# Side-chain choices for a minibinder against a MaoC-like dehydratase

A phenylalanine on a target helix sits at the heart of this binding site, surrounded by nonpolar side chains from the third and fourth helices of a 92-residue minibinder. The target is a putative bacterial dehydratase with a MaoC-like domain.

Target sequence: MPGRHFEDFCIGDVIESEGATLTDSQIMDFALRFDPQPFHMDAVAAADGPFQGLIASGFHTLSLTFRLIRDTGIITGTSLGGSGMDELRWLRPVRPGDTIRARVEVVETIPSRRGDRGTVRLAYTTLNQRGEPVMTCIMNHIVAGRTVAV

Starting binder: SNQVQKDLDYLEKLVKEEKYEEFKDKYQEIIKKNDISDDDKEFLYFLLQLVKGAYKDYEKVKGDGPKKQGKRQQVVELMGVAAFLLREIADQ

Co-folded model of the target and the binder:
């Protein structure tokens, strides 16, 4: 499905992703590569640690969130990049067997001065299988307009 | 392929060594060398822009205090995100 152009985003629009289930092997593999904390990669230490079991790295959750929203196709072929990420918060642990999905809401649209593009500010919420938020952030997407004058 | 795995392993080493400039160059090299769709390239370059933005914020902070260290850690963390997703996309 082709992505939306800047003019197609309305404040209050919501887009939801498919889900992704995290396994203990995926969690440990990410941690060994990128975030080697005992509570992310050592099930024995994690059982006795502050989280009483393995939890996913917050950056693993962030990575999957980006992939899940990208896979919706909302800006496929219309993305001109991102100008930043604001207000990143990890709210709840993600554990082996949890399923996450992402929800984005359009909170602001800002046309460019040239009128050929704009910034769409999307409020990301990553939810677990119980509908509880595990992560939030605001992403600034630069999105192409539908302008035919070139 | 065996070469793409070696390139991805090297990229992840650059993350662990916190080598931003070499990471940036290697990340782009892997994207260009491999048969990655235009839609996937768009996404991967979006991720690199997040890394670059974090690096600019890091450069703006003076001294070696906790704020500077926090910004450096953010750069490294986003490098890891980008490297993980590049492997997910490029790894057969």
């Amino acid at each position: 499905m082709p992505g939306r152009h800047f003019e197609d985003f309305c404040i209050g629009d919501v887009i939801e992703s498919e889900g992704a289930t995290l396994t203990d092997s995926q969690i440990m593999d990410f941690a060994l590569r990128f975030d080697p904390q005992p509570f992310h990669m050592d099930a024995v230490a994690a059982a006795d640690g502050p989280f009483q079991g393995l939890i996913a790295s917050g950056f693993h959750t962030l990575s999957l969130t980006f992939r899940l929203i990208r896979d919706t196709g909302i800006i496929t072929g219309t993305s001109l990049g991102g100008s930043g990420m604001d207000e990143l918060r990890w709210l709840r642990p993600v554990r082996p067997g949890d399923t996450i999905r992402a929800r984005v809401e359009v909170v602001e649209t800002i046309p460019s001065r040239r009128g050929d593009r704009g910034t769409v500010r999307l409020a990301y919420t990553t939810l677990n299988q119980r509908g509880e938020p595990v992560m939030t952030c605001i992403m600034n997407h630069i999105v192409a307009g539908r302008t035919v004058a070139v | 392929s065996n070469q793409v795995q070696k390139d991805l392993d090297y990229l992840e080493k650059l993350v662990k060594e916190e080598k931003y400039e070499e990471f940036k160059d290697k990340y782009q090299e892997i994207i260009k060398k491999n048969d990655i769709s235009d839609d996937d390239k768009e996404f991967l370059y979006f991720l690199l822009q997040l890394v670059k933005g974090a690096y600019k914020d890091y450069e703006k902070v003076k001294g070696d205090g906790p704020k500077k260290q926090g910004k450096r850690q953010q750069v490294v963390e986003l490098m890891g995100v980008a490297a993980f997703l590049l492997r997910e996309i490029a790894d057969q």

All structures and binding outcomes here are computed predictions, not measurements. Each candidate carries one or more swaps in the binder and is compared with the parent sequence, the best design up to that point.

## 1. E42N

Binder E42, on helix 3, lies against target loop residues G77 and S79 and hydrogen-bonds to their backbone. What is the expected affinity change for E42N?

Result: A large decrease. N42 only grazes target G77, and both hydrogen bonds disappear. Asparagine is probably too short to reach the loop properly. E42 stays.

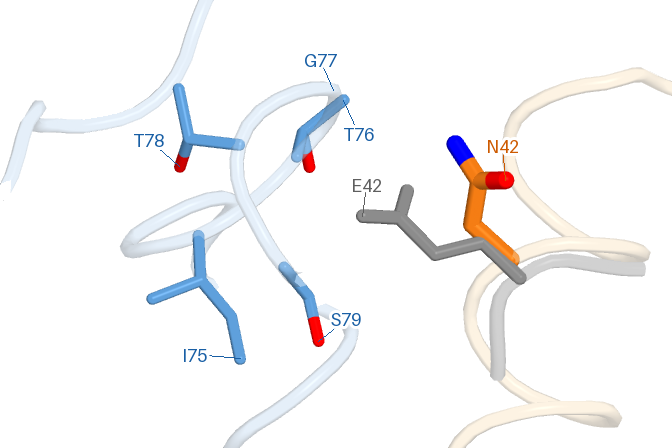
E42N beside target G77, T78 and S79, with the old side chain gray, the new one orange and target residues blue. Each close-up shows one of several predicted models, with close polar atoms joined by dashes; some don't hold up in repeat predictions, and the text doesn't count them.

## 2. F46Y

Binder F46, on helix 3, rests against target G81, G82, M139 and H141. Does F46Y compromise predicted binding relative to the parent sequence?

Result: Yes, severely. No reliable complex emerges, so contacts cannot explain the loss. The added hydroxyl may be costly to bury here. F46 stays.

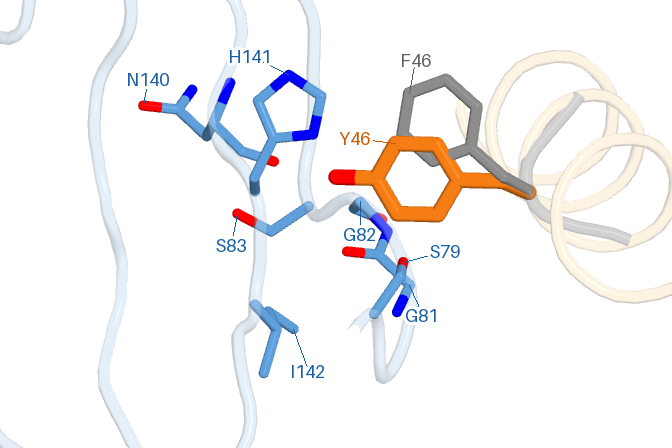
F46Y overlaid on the parent's pose near target G81, G82 and H141.

## 3. V81N

Binder V81, on helix 4, nestles among target F59, S63 and the central phenylalanine, F66. How is modelled binding affected by V81N?

Result: Very negatively. The candidate has no dependable placement and is dropped. A polar amide plausibly fares poorly between aromatic rings, where it must shed water for little return.

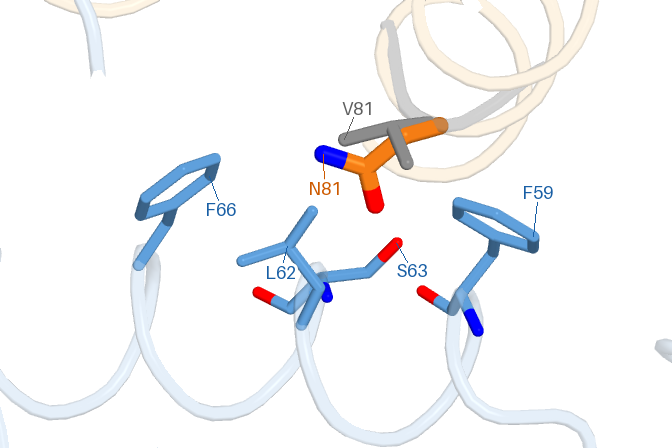
V81N overlaid on the parent's pose near target F59, S63 and F66.

## 4. D39E, L47F and V81Q

On binder helix 3, D39 touches target T76 and makes a backbone hydrogen bond to target R70, while L47 shares target F66 with binder V81. With D39E, L47F and V81Q together, is the predicted binder better, worse or equivalent?

Result: Much worse, with no trustworthy pose, and none of the swaps is kept. V81Q is a suspect because it again puts an amide among aromatic rings, but the blame cannot be separated.

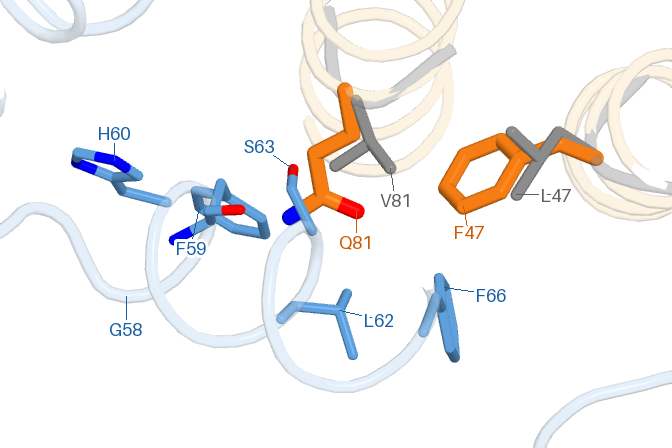
V81Q and L47F overlaid on the parent's pose near target F59, S63 and F66.

## 5. Q74M

Binder Q74, on helix 4, has no consistent contact with the target. Is complex formation predicted to be favoured or disfavoured by Q74M?

Result: Favoured. M74 now leans on target F59, and its flexible, nonpolar chain likely extends the hydrophobic interface. The gain comes despite binder E77 approaching the similarly charged target D35. This candidate becomes the parent sequence.

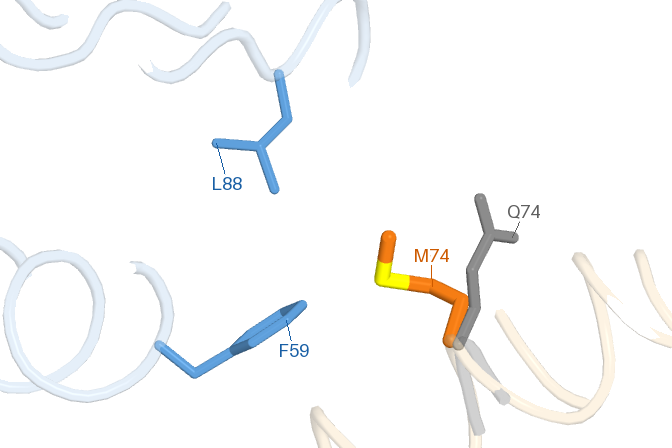
Q74M with target F59 and L88.

## 6. V81I

Binder V81 still occupies the space by target F59, S63 and F66. What affinity change is expected for V81I?

Result: A large decrease, and the complex cannot be modelled with confidence. Isoleucine is nonpolar and just one carbon larger, which suggests that size matters here as well as polarity. Valine remains.

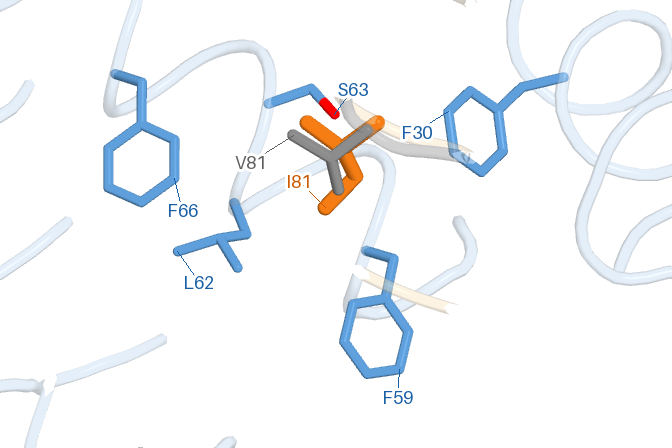
V81I superimposed on the parent's pose near target F59, L62, S63 and F66.

## 7. L85F

Binder L85, on helix 4, sits against target S63. Is L85F expected to compromise binding?

Result: Yes, greatly. There is no reliable pose to inspect, but a rigid, bulkier ring may not fit where the binder and target helices meet. Leucine remains.

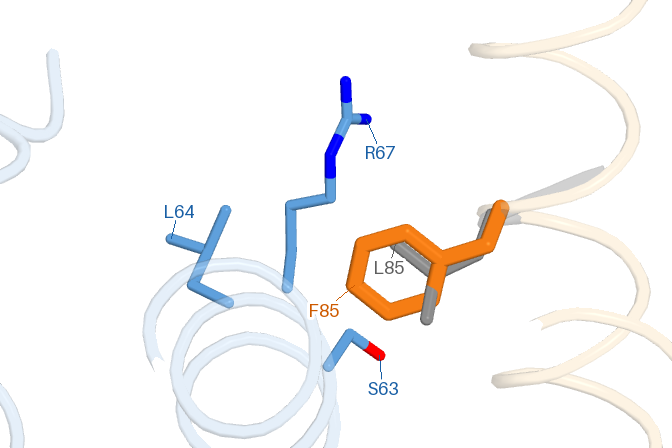
L85F superimposed on the parent's pose near target S63, L64 and R67.

## 8. F84M

Binder F84, on helix 4, contacts target F30, F34, H60 and S63. How does F84M affect predicted binding?

Result: Very negatively, leaving the binder's placement uncertain. Methionine is hydrophobic, but this aromatic cluster presumably needs the broad, flat surface of a ring. F84 is retained.

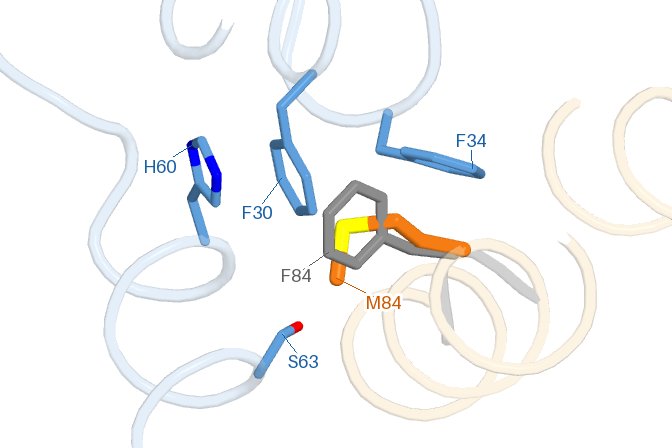
F84M superimposed on the parent's pose near target F30, F34, H60 and S63.

## 9. Q49D

Binder Q49, on helix 3, touches target G81 and hydrogen-bonds to the backbone of target G82. Evaluate Q49D: better, worse or equivalent?

Result: A better binder, by prediction. D49 keeps the hydrogen bond and now rests against G82 itself. A short carboxylate may accept a backbone hydrogen bond with less loss of flexibility than glutamine does. Q49D joins Q74M in the parent sequence.

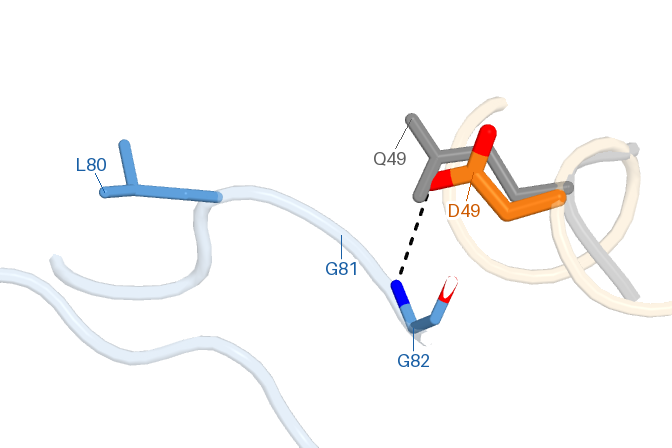
Q49D with target L80, G81 and G82.

## 10. D91N

Binder D91, near the end of helix 4, makes no lasting target contact. Does D91N favour or disfavour complex formation?

Result: Neither; predicted formation is about the same. N91 also stays clear of the target, which probably explains the tolerance. Elsewhere, binder Q92 gains a hydrogen bond to target R67, while binder E42 loses one to target S79. The swap is not kept.

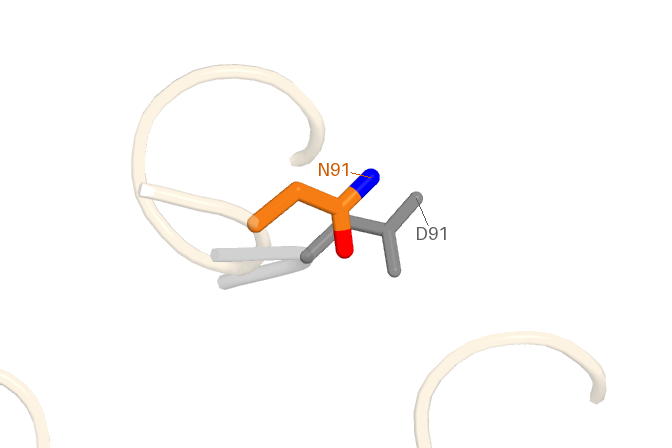
D91N, with no target residue near enough to draw.

## 11. F43V

Binder F43, on helix 3, lies across target F66, R67 and R70. What is the expected affinity change for F43V?

Result: A large decrease, with no convincing bound arrangement. Valine is likely too small to cover the aromatic ring and arginine side chains that phenylalanine spans. F43 stays.

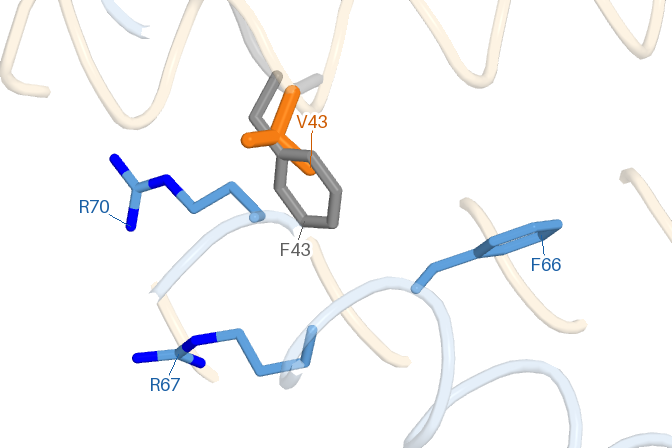
F43V overlaid on the parent's pose near target F66, R67 and R70.

## 12. D40Q

Binder D40, on helix 3, forms a salt bridge with target R70. Does D40Q compromise computed binding?

Result: Yes, badly. The pose is too uncertain to read, but neutral glutamine cannot form a salt bridge, so the lost charge pairing is a likely cause. D40 stays.

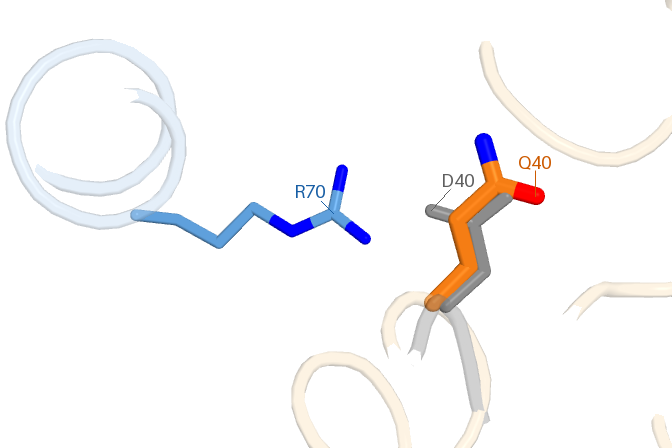
D40Q overlaid on the parent's pose near target R70.

## 13. F46Y

Binder F46 still meets target G81, G82, M139 and H141, now in a parent sequence carrying Q49D and Q74M. How is predicted binding affected by F46Y in this setting?

Result: Negatively, though less drastically than in candidate 2. Y46 keeps those contacts and adds a hydrogen bond to the backbone of target N140, so the contacts do not explain the decline. Perhaps that bond fails to repay the cost of burying the hydroxyl. Phenylalanine is retained.

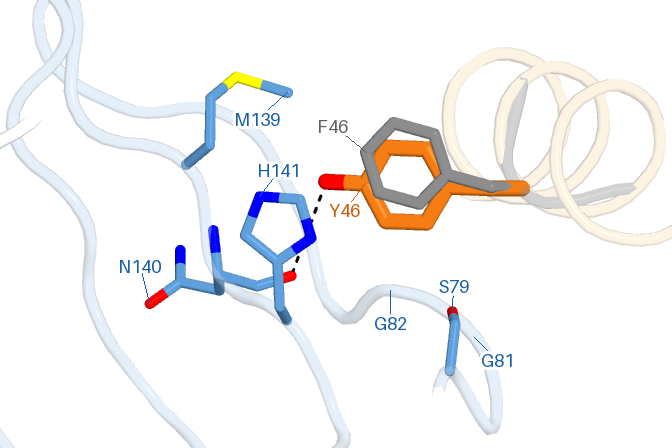
F46Y with target G81, G82, M139, N140 and H141.

## 14. E42Q, G53K and E77G

On binder helix 3, E42 hydrogen-bonds to the backbone of target G77, T78 and S79, while G53 has no regular partner. Binder E77, on helix 4, touches target F59 and lies near target D35. Do E42Q, G53K and E77G together give a better, worse or equivalent binder?

Result: A better predicted binder, and all three swaps enter the parent sequence. Q42 hydrogen-bonds only to target G77, K53 reaches target G84, and binder G77 just brushes target F59. Binder M74 gains contact with target L88, while binder F43 and F84 lose target R67 and H60, respectively.

Removing E77 may relieve repulsion from target D35, and glutamine preserves the reach that asparagine lacks at position 42. No single swap can be credited, however.

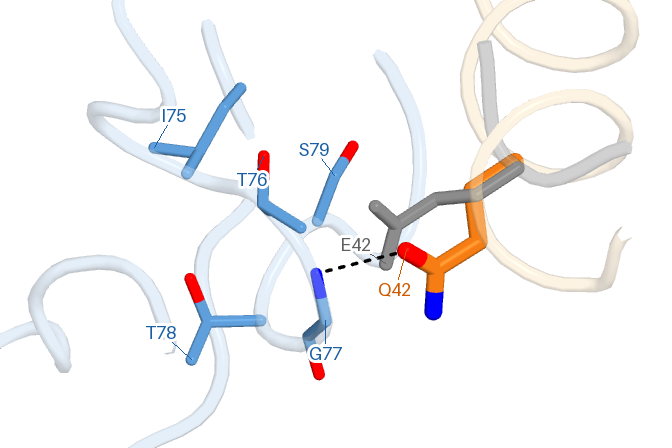
E42Q with target G77, T78 and S79.

## 15. K53E

Binder K53 rests on G84 in a target strand. Is modelled complex formation favoured or disfavoured by K53E?

Result: Neither; it is essentially unaffected. E53 touches target S83 and G84. Tolerance of a reversed charge suggests that electrostatics matter little here. K53 remains.

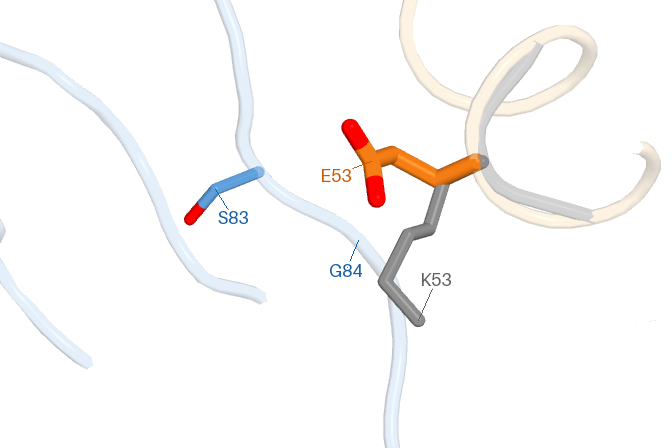
K53E with target S83 and G84.

## 16. K53G, E88D and D91N

Binder K53 contacts target G84. On binder helix 4, E88 scarcely reaches target R67, and D91 has no stable partner. What affinity change is expected from K53G, E88D and D91N together?

Result: None to speak of. G53 loses the strand contact, N91 stays unengaged, and D88 forms a salt bridge with target R67. Binder F43 and F84 regain target R67 and H60, respectively. Gains and losses may cancel, or each may be minor. The parent sequence is unchanged.

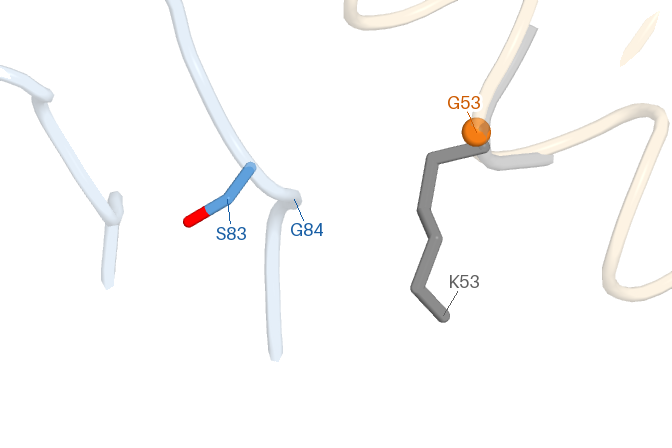
K53G with target S83 and G84.

## What this target wants from a binder

The best design is candidate 14, which carries E42Q, Q49D, G53K, Q74M and E77G. It is predicted to bind far better than the start, with a confidently modelled interface.

Final binder: SNQVQKDLDYLEKLVKEEKYEEFKDKYQEIIKKNDISDDDKQFLYFLLDLVKKAYKDYEKVKGDGPKKQGKRQMVVGLMGVAAFLLREIADQ

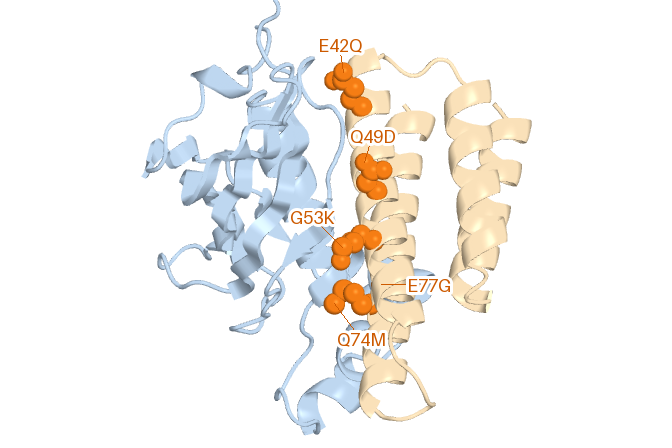
The final complex, with the target pale blue, the binder pale orange and side chains that differ from the start as orange spheres.

The predictions favour a closely fitted nonpolar core. Binder positions 43, 46 and 84 prefer phenylalanine, which faces target F66, the G81–G82 loop and the F30/F34 pair, respectively. Valine suits binder position 81, leucine suits 85, and methionine at 74 extends the core over target F59.

Around that core, the favoured binder has D40 paired with target R70, D49 bonded to the backbone of target G82, and a polar residue at 42 long enough to hydrogen-bond to target G77. Binder positions 53 and 91 appear permissive, and omitting the acid near target D35 may help. The predictions argue against amides or extra bulk at 81, a ring at 85, a hydroxyl at 46, shortening 42, neutralising 40, and removing the rings at 43 or 84.